Substitutions in an antibody Fv against a DUF4783 protein

The target is a DUF4783 domain-containing protein from Bacteroidota. The site lies mostly on beta strands, where a hydrophobic patch is accompanied by acidic and basic side chains.

Target sequence: MIIPILFFYSFSLFSLSDKTKDNIPEVIITAIKTGNAKELAKYFNQNVELVILNQEDVYSKAQAELIIKDFFAKNTPSDFSVLHQGGKEGARFAVGEIKTNNGNYRIFFLLKIINEQPYIHQFRVEKQ

Starting Fv: VH: EVQLVESGGGLVQPGGSLRLSCAASGFTVYNYYMHWVRQAPGKGLEWVASISLLMGKTYYADSVKGRFTISADTSKNTAYLQMNSLRAEDTAVYYCARGDYALEGAMDYWGQGTLVTVSS VL: DIQMTQSPSSLSASVGDRVTITCRASQSVYDRLAWYQQKPGKAPKLLIYSADELESGVPSRFSGSRSGTDFTLTISSLQPEDFATYYCQQSRLGLFTFGQGTKVEIK

Co-folded model of the target and the binder:
Amino acid sequence: MIIPILFFYSFSLFSLSDKTKDNIPEVIITAIKTGNAKELAKYFNQNVELVILNQEDVYSKAQAELIIKDFFAKNTPSDFSVLHQGGKEGARFAVGEIKTNNGNYRIFFLLKIINEQPYIHQFRVEKQ
Amino acid sequence: EVQLVESGGGLVQPGGSLRLSCAASGFTVYNYYMHWVRQAPGKGLEWVASISLLMGKTYYADSVKGRFTISADTSKNTAYLQMNSLRAEDTAVYYCARGDYALEGAMDYWGQGTLVTVSS
Amino acid sequence: DIQMTQSPSSLSASVGDRVTITCRASQSVYDRLAWYQQKPGKAPKLLIYSADELESGVPSRFSGSRSGTDFTLTISSLQPEDFATYYCQQSRLGLFTFGQGTKVEIK
């Protein structure tokens, strides 16, 4: 009864998985769109280059989460849309526009694939 | 096929102005960094300016800040370098280059350059 | 600006030699370093990006590495077509600073 339905979904996911290898994971986009620093930080590399306006350095995953949380607290997102994404095998990027209660920003992030898992190596926020 | 073609170089007097163009084909300039890099005769490479239309940012070497302006026209798929208050030390071959965001802006395609000579 | 200092300024080598060129950043540039090859009268060609990633179509005898602010380009077995000038370039935060170059000449 239930197991044949799961097999059908697995086949569909396999087809979508091949196509989504060239795309950014939706969970990252949703985390940005909803200002969910905790969820977003799950995808940070152990050390991440973080540029938030005038604050820039390489931070630990835990430090980067706190910095992003503060940004979202001061700039509550209402929308996030991807303007462009691309990359090559092992590296993916996206550039998007985030709309907040304190104006609009451009967000860039770079993912690198390590042991088949995507990790954010760079995350940049620039005032629009 | 990705191609970059620079134009607009020539002879100009000190204090003069010149506008360089970089016509791109095989990609959309909106989706890449566009760079200007110069090389004085017998010298090394010197980065001049970059534009990221996706991030809405321009970047300049200290040696050209306030004198040079980088821009791009997406309808013509062309980047520009407006050079004002030119000096003898600005004499160089000026290259246009594209930078891929996935390569952290590294310059994967280059034009063949256009010569700018600043001389009285 | 961030300064990039290459060493040596020039070197002479024979075909088959292992060649090492170093580049030092005046401050941290993380892994945001590229290497380029330039032959006389030609535009530069990208070899390495992100300190150690080989660009598509570049021979595997080229490799890059990083130790802190020191970066190394290695040619494991020099070929006749490798006699050229090599440049490093950092790309931290939209600054795209080149080193002064290293000329590799036939001995």

All structures and outcomes here are computed, and none comes from experiment. Antibody residues are marked HC (heavy chain) or LC (light chain), and unmarked residues are the target's. Numbering is sequential along each chain.

At the start, HC Leu54, HC Met55 and HC Tyr101 together cover Phe93, Val95 and Phe108, while the light chain faces the acidic Glu49, Glu56 and Asp57. Each candidate is built from and compared with the parent sequence, the best design so far. Substitutions carry forward only where stated.

Candidate 1, HC L54D/HC A102V/LC R32H, is predicted to be neutral. HC Asp54 keeps the leucine's contacts and adds a hydrogen bond to His84. HC Val102 reaches beyond Gly87 and Phe93 to Lys88, Ala91, Arg92 and Leu110. LC His32 trades the salt bridge to Glu49 for a hydrogen bond and removes a like charge near Arg124. These changes may offset one another.

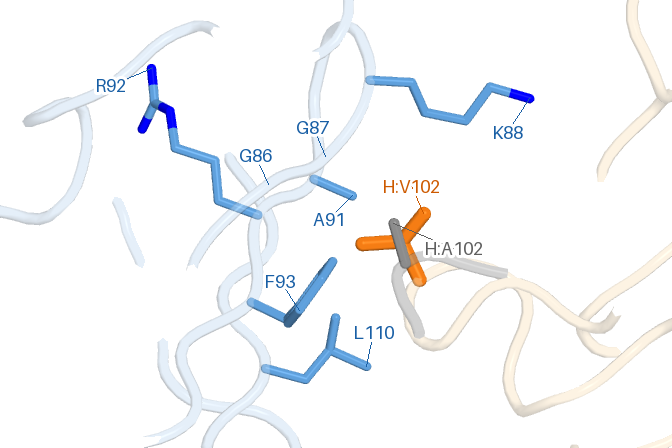
HC A102V near Gly87, Ala91, Phe93 and Leu110, with the old side chain gray, the new one orange and target residues blue. Throughout, dashed lines are the polar contacts of just the one model drawn; the text counts only contacts that most of the models share.

Candidate 2, HC N31F/HC A102F/LC L93D, gives a large predicted loss. The complex cannot be modelled reliably, so the new contacts are unknown. Phenylalanine may be too big for the space HC Ala102 fills by Gly87 and Phe93, and LC Asp93 may repel Glu56, but neither idea is tested separately.

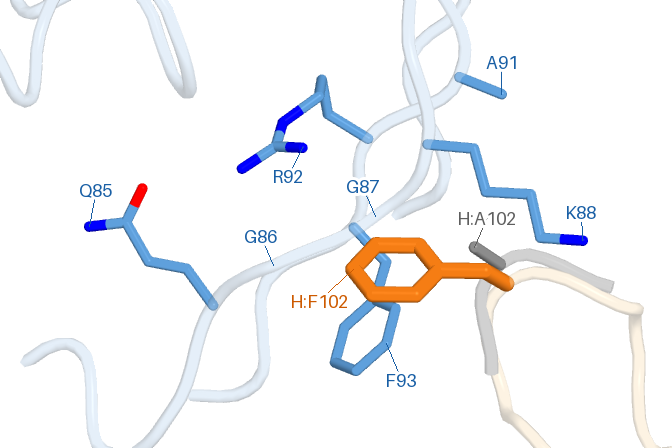
HC A102F with Gly87, Lys88, Ala91 and Phe93.

For candidate 3, HC L53F/HC Y101I/LC Y30H, predicted affinity is lower. HC Phe53 gains a backbone hydrogen bond to Arg106, and HC Ile101 stays against Phe93 and Phe108. LC His30 hydrogen bonds to Glu56 but lacks the tyrosine's contact with Glu49 and Asp57. HC Met55 also leaves Val95, Arg106 and Glu126, so lost packing may outweigh the new hydrogen bonds.

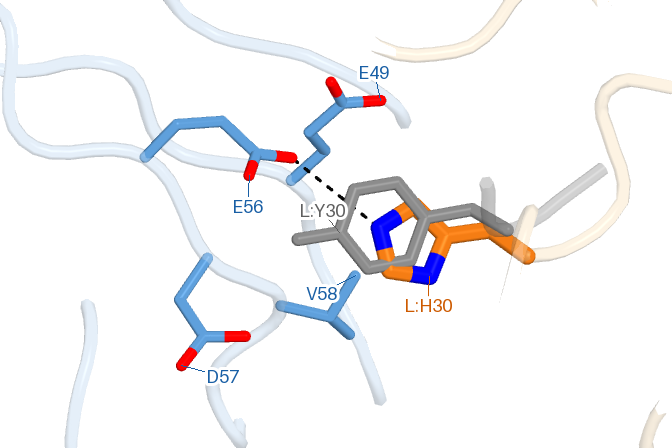
LC Y30H beside Glu49, Glu56, Asp57 and Val58.

Candidate 4, HC L54Y, is expected to be a much weaker binder. The tyrosine retains Val95 and the backbone hydrogen bond to Arg106 but gives up His84. HC Met55 comes off Val95, and HC Glu104 loses its hydrogen bond to Gln122. The ring is probably too bulky for the leucine's place and unsettles the interface around it.

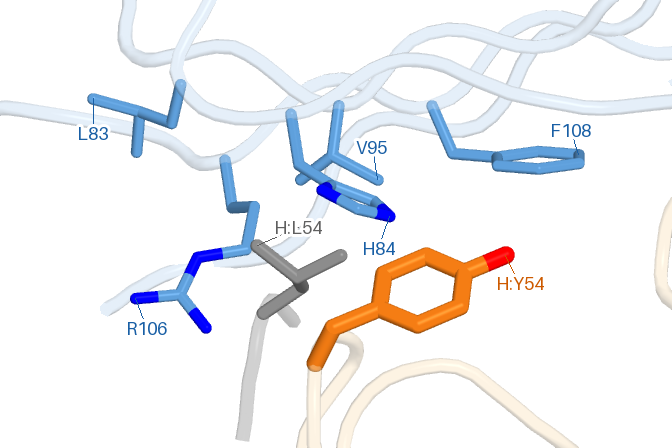
HC L54Y among His84, Val95, Arg106 and Phe108.

Candidate 5, HC L54Y/HC G56R/HC L103K, is computed to be strongly unfavorable. Here HC Tyr54 meets His84, Phe93 and Val95 but loses the backbone bond to Arg106. HC Arg56 brings positive charge close to that same arginine, and HC Lys103 drops the leucine's contact with Lys88. Since the tyrosine alone gives a large predicted loss, the cost of the added charges is uncertain.

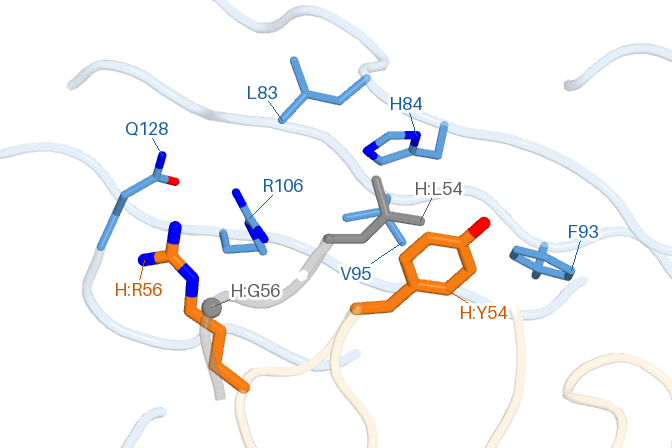
HC L54Y/HC G56R with His84, Phe93, Val95 and Arg106.

Candidate 6, HC M55W, is predicted to be deleterious. Tryptophan keeps Arg106, Phe108 and Glu126 and reaches Arg124, but neither it nor HC Leu54 now covers Val95. HC Ala102 also parts from Phe93. Flexible methionine likely follows this surface better than a rigid indole can.

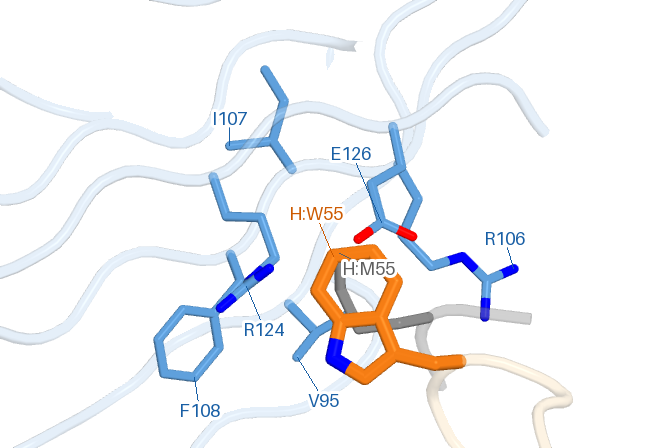
HC M55W near Val95, Arg106, Phe108, Arg124 and Glu126.

Candidate 7, LC L95P, gives a predicted gain and becomes the parent sequence. Neither leucine nor proline holds a lasting contact with the target here. Elsewhere, LC Asp31 gains a hydrogen bond to His121, while LC Leu93 eases away from Glu56. The effect is presumably indirect, perhaps through the shape of the third light-chain loop.

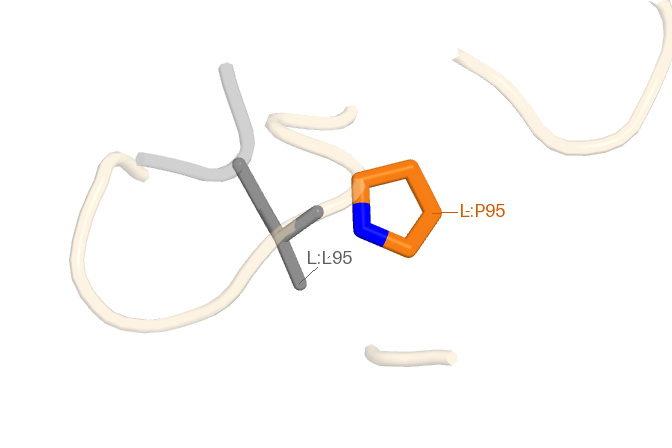
LC L95P, with the old binder overlaid on the new pose and no target residue near enough to draw.

With candidate 8, HC L54F, predicted affinity is much lower. Phenylalanine keeps only Val95, losing His84 and the backbone bond to Arg106, and HC Met55 separates from Val95, Arg106 and Glu126. The resemblance to the tyrosine result points to the bulk of the ring as the problem, with or without a hydroxyl.

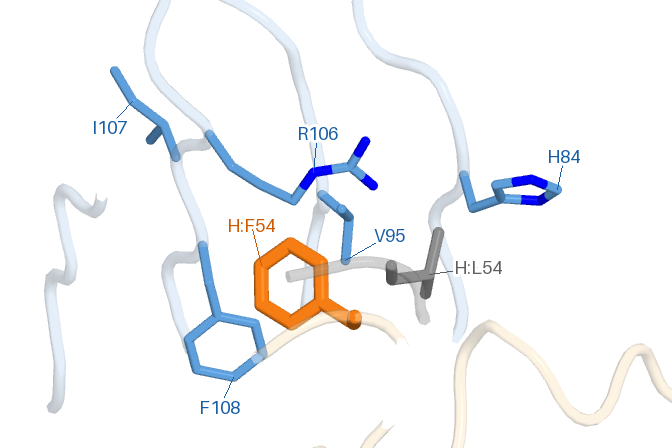
HC L54F among His84, Val95, Arg106 and Phe108.

Candidate 9, HC N31E/HC G56L/HC Y101H, leaves predicted affinity about the same. HC Glu31 rests against His84 as asparagine does, and HC His101 preserves the contacts with Phe93 and Phe108. HC Leu56 reaches Arg106, which glycine does not steadily touch, while HC Met55 loses Glu126. Most of the interface is conserved, which may explain the result.

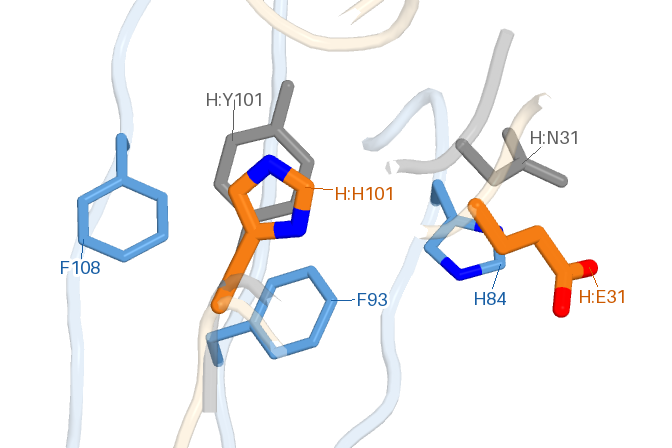
HC Y101H/HC N31E with His84, Phe93 and Phe108.

Candidate 10, HC N31E/LC L93P/LC P95T, is computed to be neutral. HC Glu31 again holds His84, and LC Pro93 sits more firmly against Glu56 than leucine does. HC Ala102 exchanges Phe93 for Ala91. LC Thr95 stays clear of the target, and its tolerance in this combination suggests that proline is not the only workable residue there.

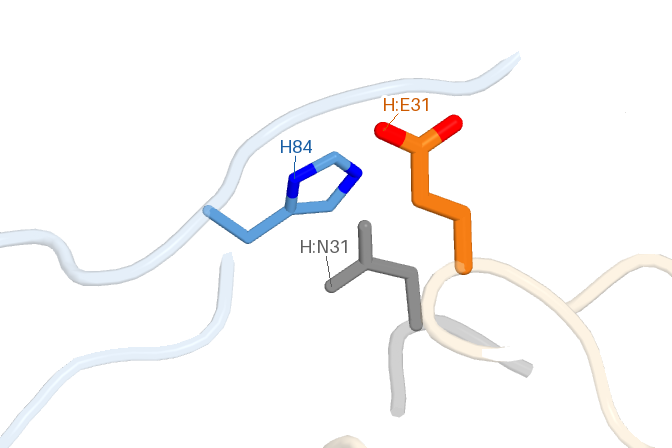
HC N31E next to His84.

Candidate 11, LC Y30R, brings a large predicted loss. In the parent sequence, LC Tyr30 now hydrogen bonds to the Asn47 backbone and lies against Val58 and His121. Arginine keeps Val58 and forms salt bridges with Glu56 and Asp57, but gives up Asn47 and His121, and the bond from LC Asp31 to His121 disappears. Matching the nearby charge apparently cannot replace a broad aromatic surface.

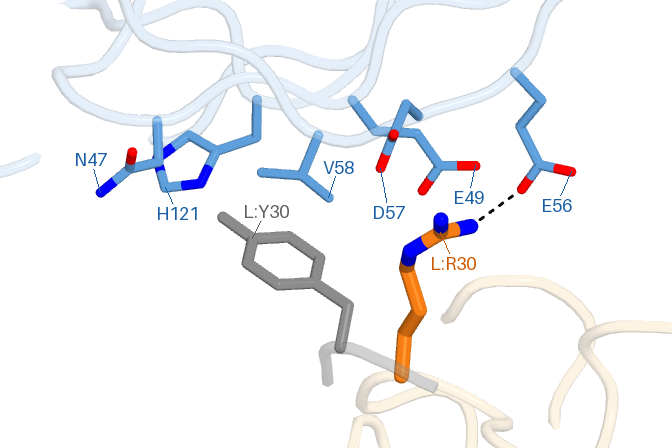
LC Y30R among Asn47, Glu56, Asp57, Val58 and His121.

Candidate 12, LC S56T, shows no clear predicted gain or loss. Serine has no stable partner on the target, and threonine only grazes Lys88. An extra methyl group at the rim of the interface probably changes too little to matter.

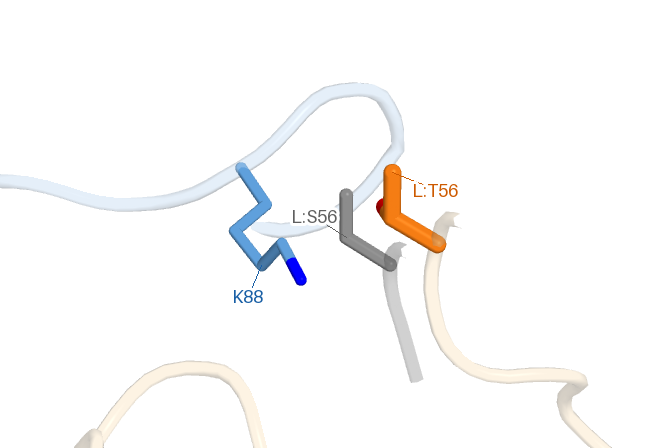
LC S56T near Lys88.

Candidate 13, LC D31S/LC R92A/LC L93H, is expected to be a weaker binder. LC Ser31 loses the hydrogen bond to His121, and LC Ala92 cannot make the arginine's salt bridges to Glu56 and Asp57. LC His93, like leucine, only brushes Glu56. The missing polar contacts are the likely cause, although their shares cannot be separated.

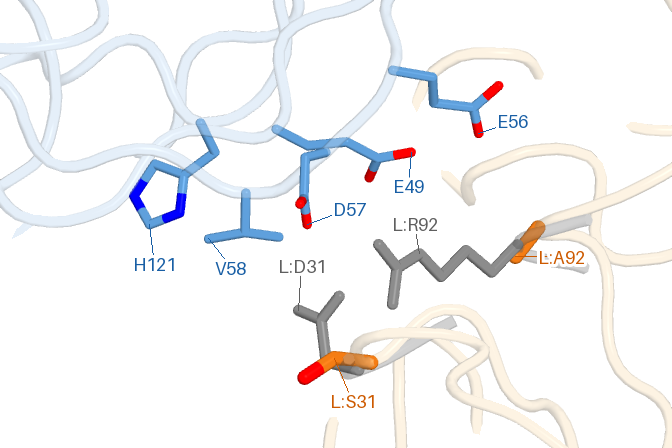
LC R92A/LC D31S with Glu56, Asp57 and His121.

Candidate 14, HC L103F/LC Y30G/LC R32F, is predicted to be strongly deleterious. HC Phe103 keeps the contact with Lys88. LC Gly30 retains just a glancing touch on Val58, and LC Asp31 again loses His121. LC Phe32 lies against Glu49 and Gln122 but has no charge for a salt bridge. The light-chain changes plausibly dominate, since they remove both the tyrosine's packing and a charge pair.

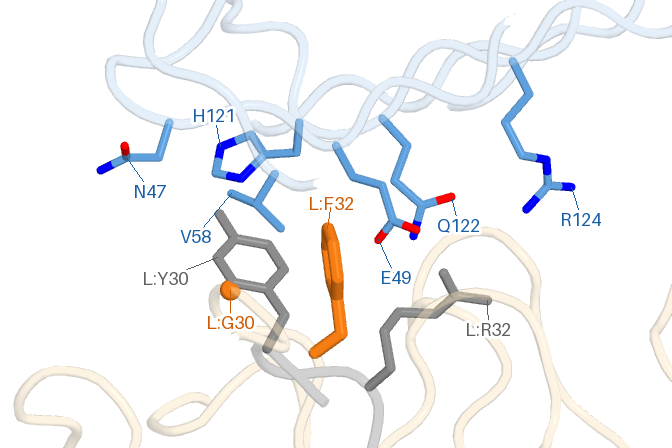
LC R32F/LC Y30G near Asn47, Glu49, Val58, His121 and Gln122.

Candidate 15, HC G56L/HC L103S/LC Y30W, is expected to be a stronger binder, and all three substitutions enter the parent sequence. LC Trp30 forgoes the tyrosine's hydrogen bond but spreads across Asn47, Val48, Glu49, Val58 and His121. HC Leu56 adds contact with Arg106 and Gln128. HC Ser103 stays on Lys88, now joined by HC Asp100 and HC Ala102. Wider packing is a reasonable explanation, though no single substitution can be credited.

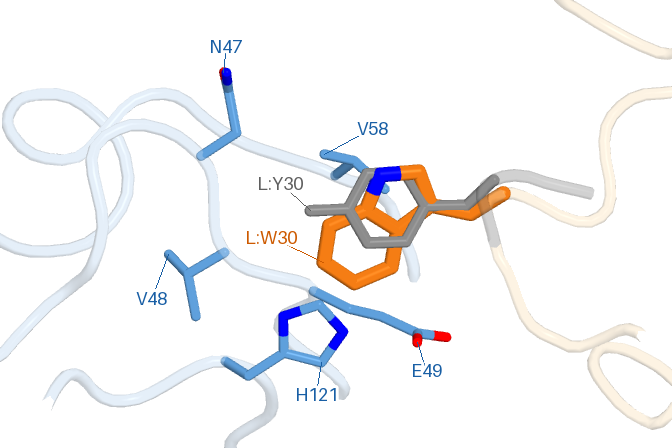
LC Y30W with Asn47, Val48, Glu49, Val58 and His121.

For candidate 16, HC Y30R/HC Y101F/LC P95T, predicted affinity is essentially unchanged. HC Arg30 only skims Leu83, much as tyrosine does, and LC Thr95 remains off the target. HC Phe101 maintains the contacts with Phe93 and Phe108, suggesting that the hydroxyl is dispensable there. LC Arg92 swaps Asp57 for Glu49 as a salt-bridge partner.

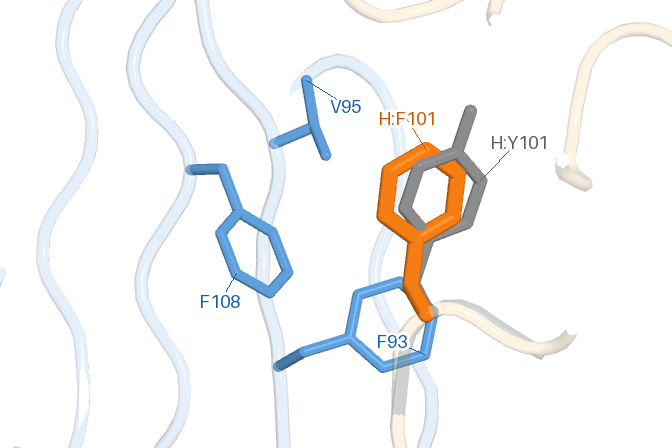
HC Y101F beside Phe93, Val95 and Phe108.

Candidate 17, HC L56Y/LC R32K/LC R92T, is computed to be unfavorable. HC Tyr56 keeps the leucine's contacts and adds a hydrogen bond to Arg106. LC Lys32 pairs with Glu56 as well as Glu49, but sits near the positive Arg124. LC Thr92 forfeits the salt bridges to Glu56 and Asp57. As in candidate 13, removing LC Arg92 is a plausible cause, but it is not isolated.

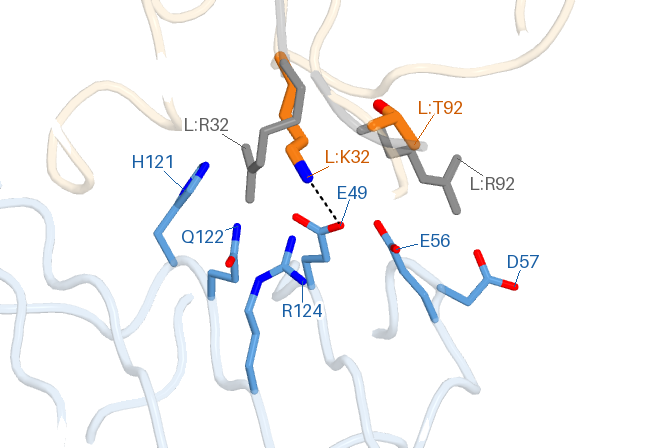
LC R32K/LC R92T among Glu49, Glu56, Asp57 and Arg124.

The best design overall is candidate 15, which carries HC G56L/HC L103S/LC Y30W/LC L95P. Its predicted affinity is much higher than that of the starting Fv, and its interface is modelled with confidence.

Final Fv: VH: EVQLVESGGGLVQPGGSLRLSCAASGFTVYNYYMHWVRQAPGKGLEWVASISLLMLKTYYADSVKGRFTISADTSKNTAYLQMNSLRAEDTAVYYCARGDYASEGAMDYWGQGTLVTVSS VL: DIQMTQSPSSLSASVGDRVTITCRASQSVWDRLAWYQQKPGKAPKLLIYSADELESGVPSRFSGSRSGTDFTLTISSLQPEDFATYYCQQSRLGPFTFGQGTKVEIK

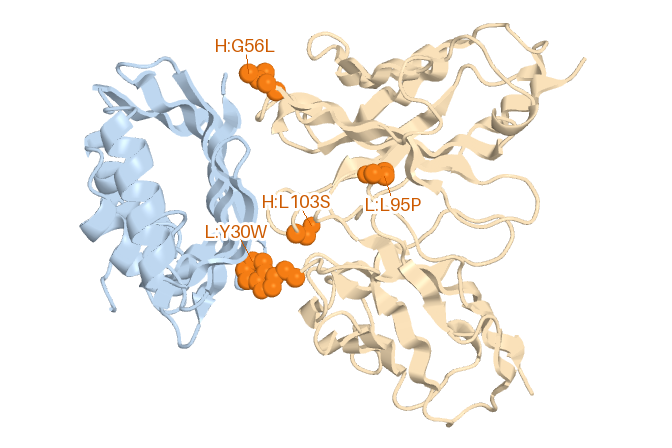
The whole final complex, with the target pale blue, the binder pale orange and side chains that differ from the start as orange spheres.

On the heavy chain, the predictions favor moderately sized side chains around Val95. HC Leu54 meets His84 and Val95 and bonds through its backbone to Arg106, while flexible HC Met55 extends over Val95 and Phe108. Aromatic replacements at either position give predicted losses even on their own. HC position 101 covers Phe93 and Phe108, and tyrosine, phenylalanine and histidine all appear acceptable. Small residues such as alanine or valine suit HC position 102, and leucine fits HC position 56 beside Arg106.

On the light chain, the predictions favor a large aromatic at LC position 30, with tryptophan spanning Asn47, Val58 and His121 in the best design. Arginine is best avoided there despite the nearby acids. Positive charge seems better placed at LC Arg32, facing Glu49, and LC Arg92, facing Glu56 and Asp57, with LC Asp31 bonded to His121, although that evidence comes from combined substitutions. Proline is favored over leucine at LC position 95 without a direct contact. The salt bridges from HC Lys57 to Glu126 and from LC Glu55 to Lys88 persist but are untested. Overall, the predictions favor keeping close packing intact, and new salt bridges or hydrogen bonds do not reliably make up for losing it.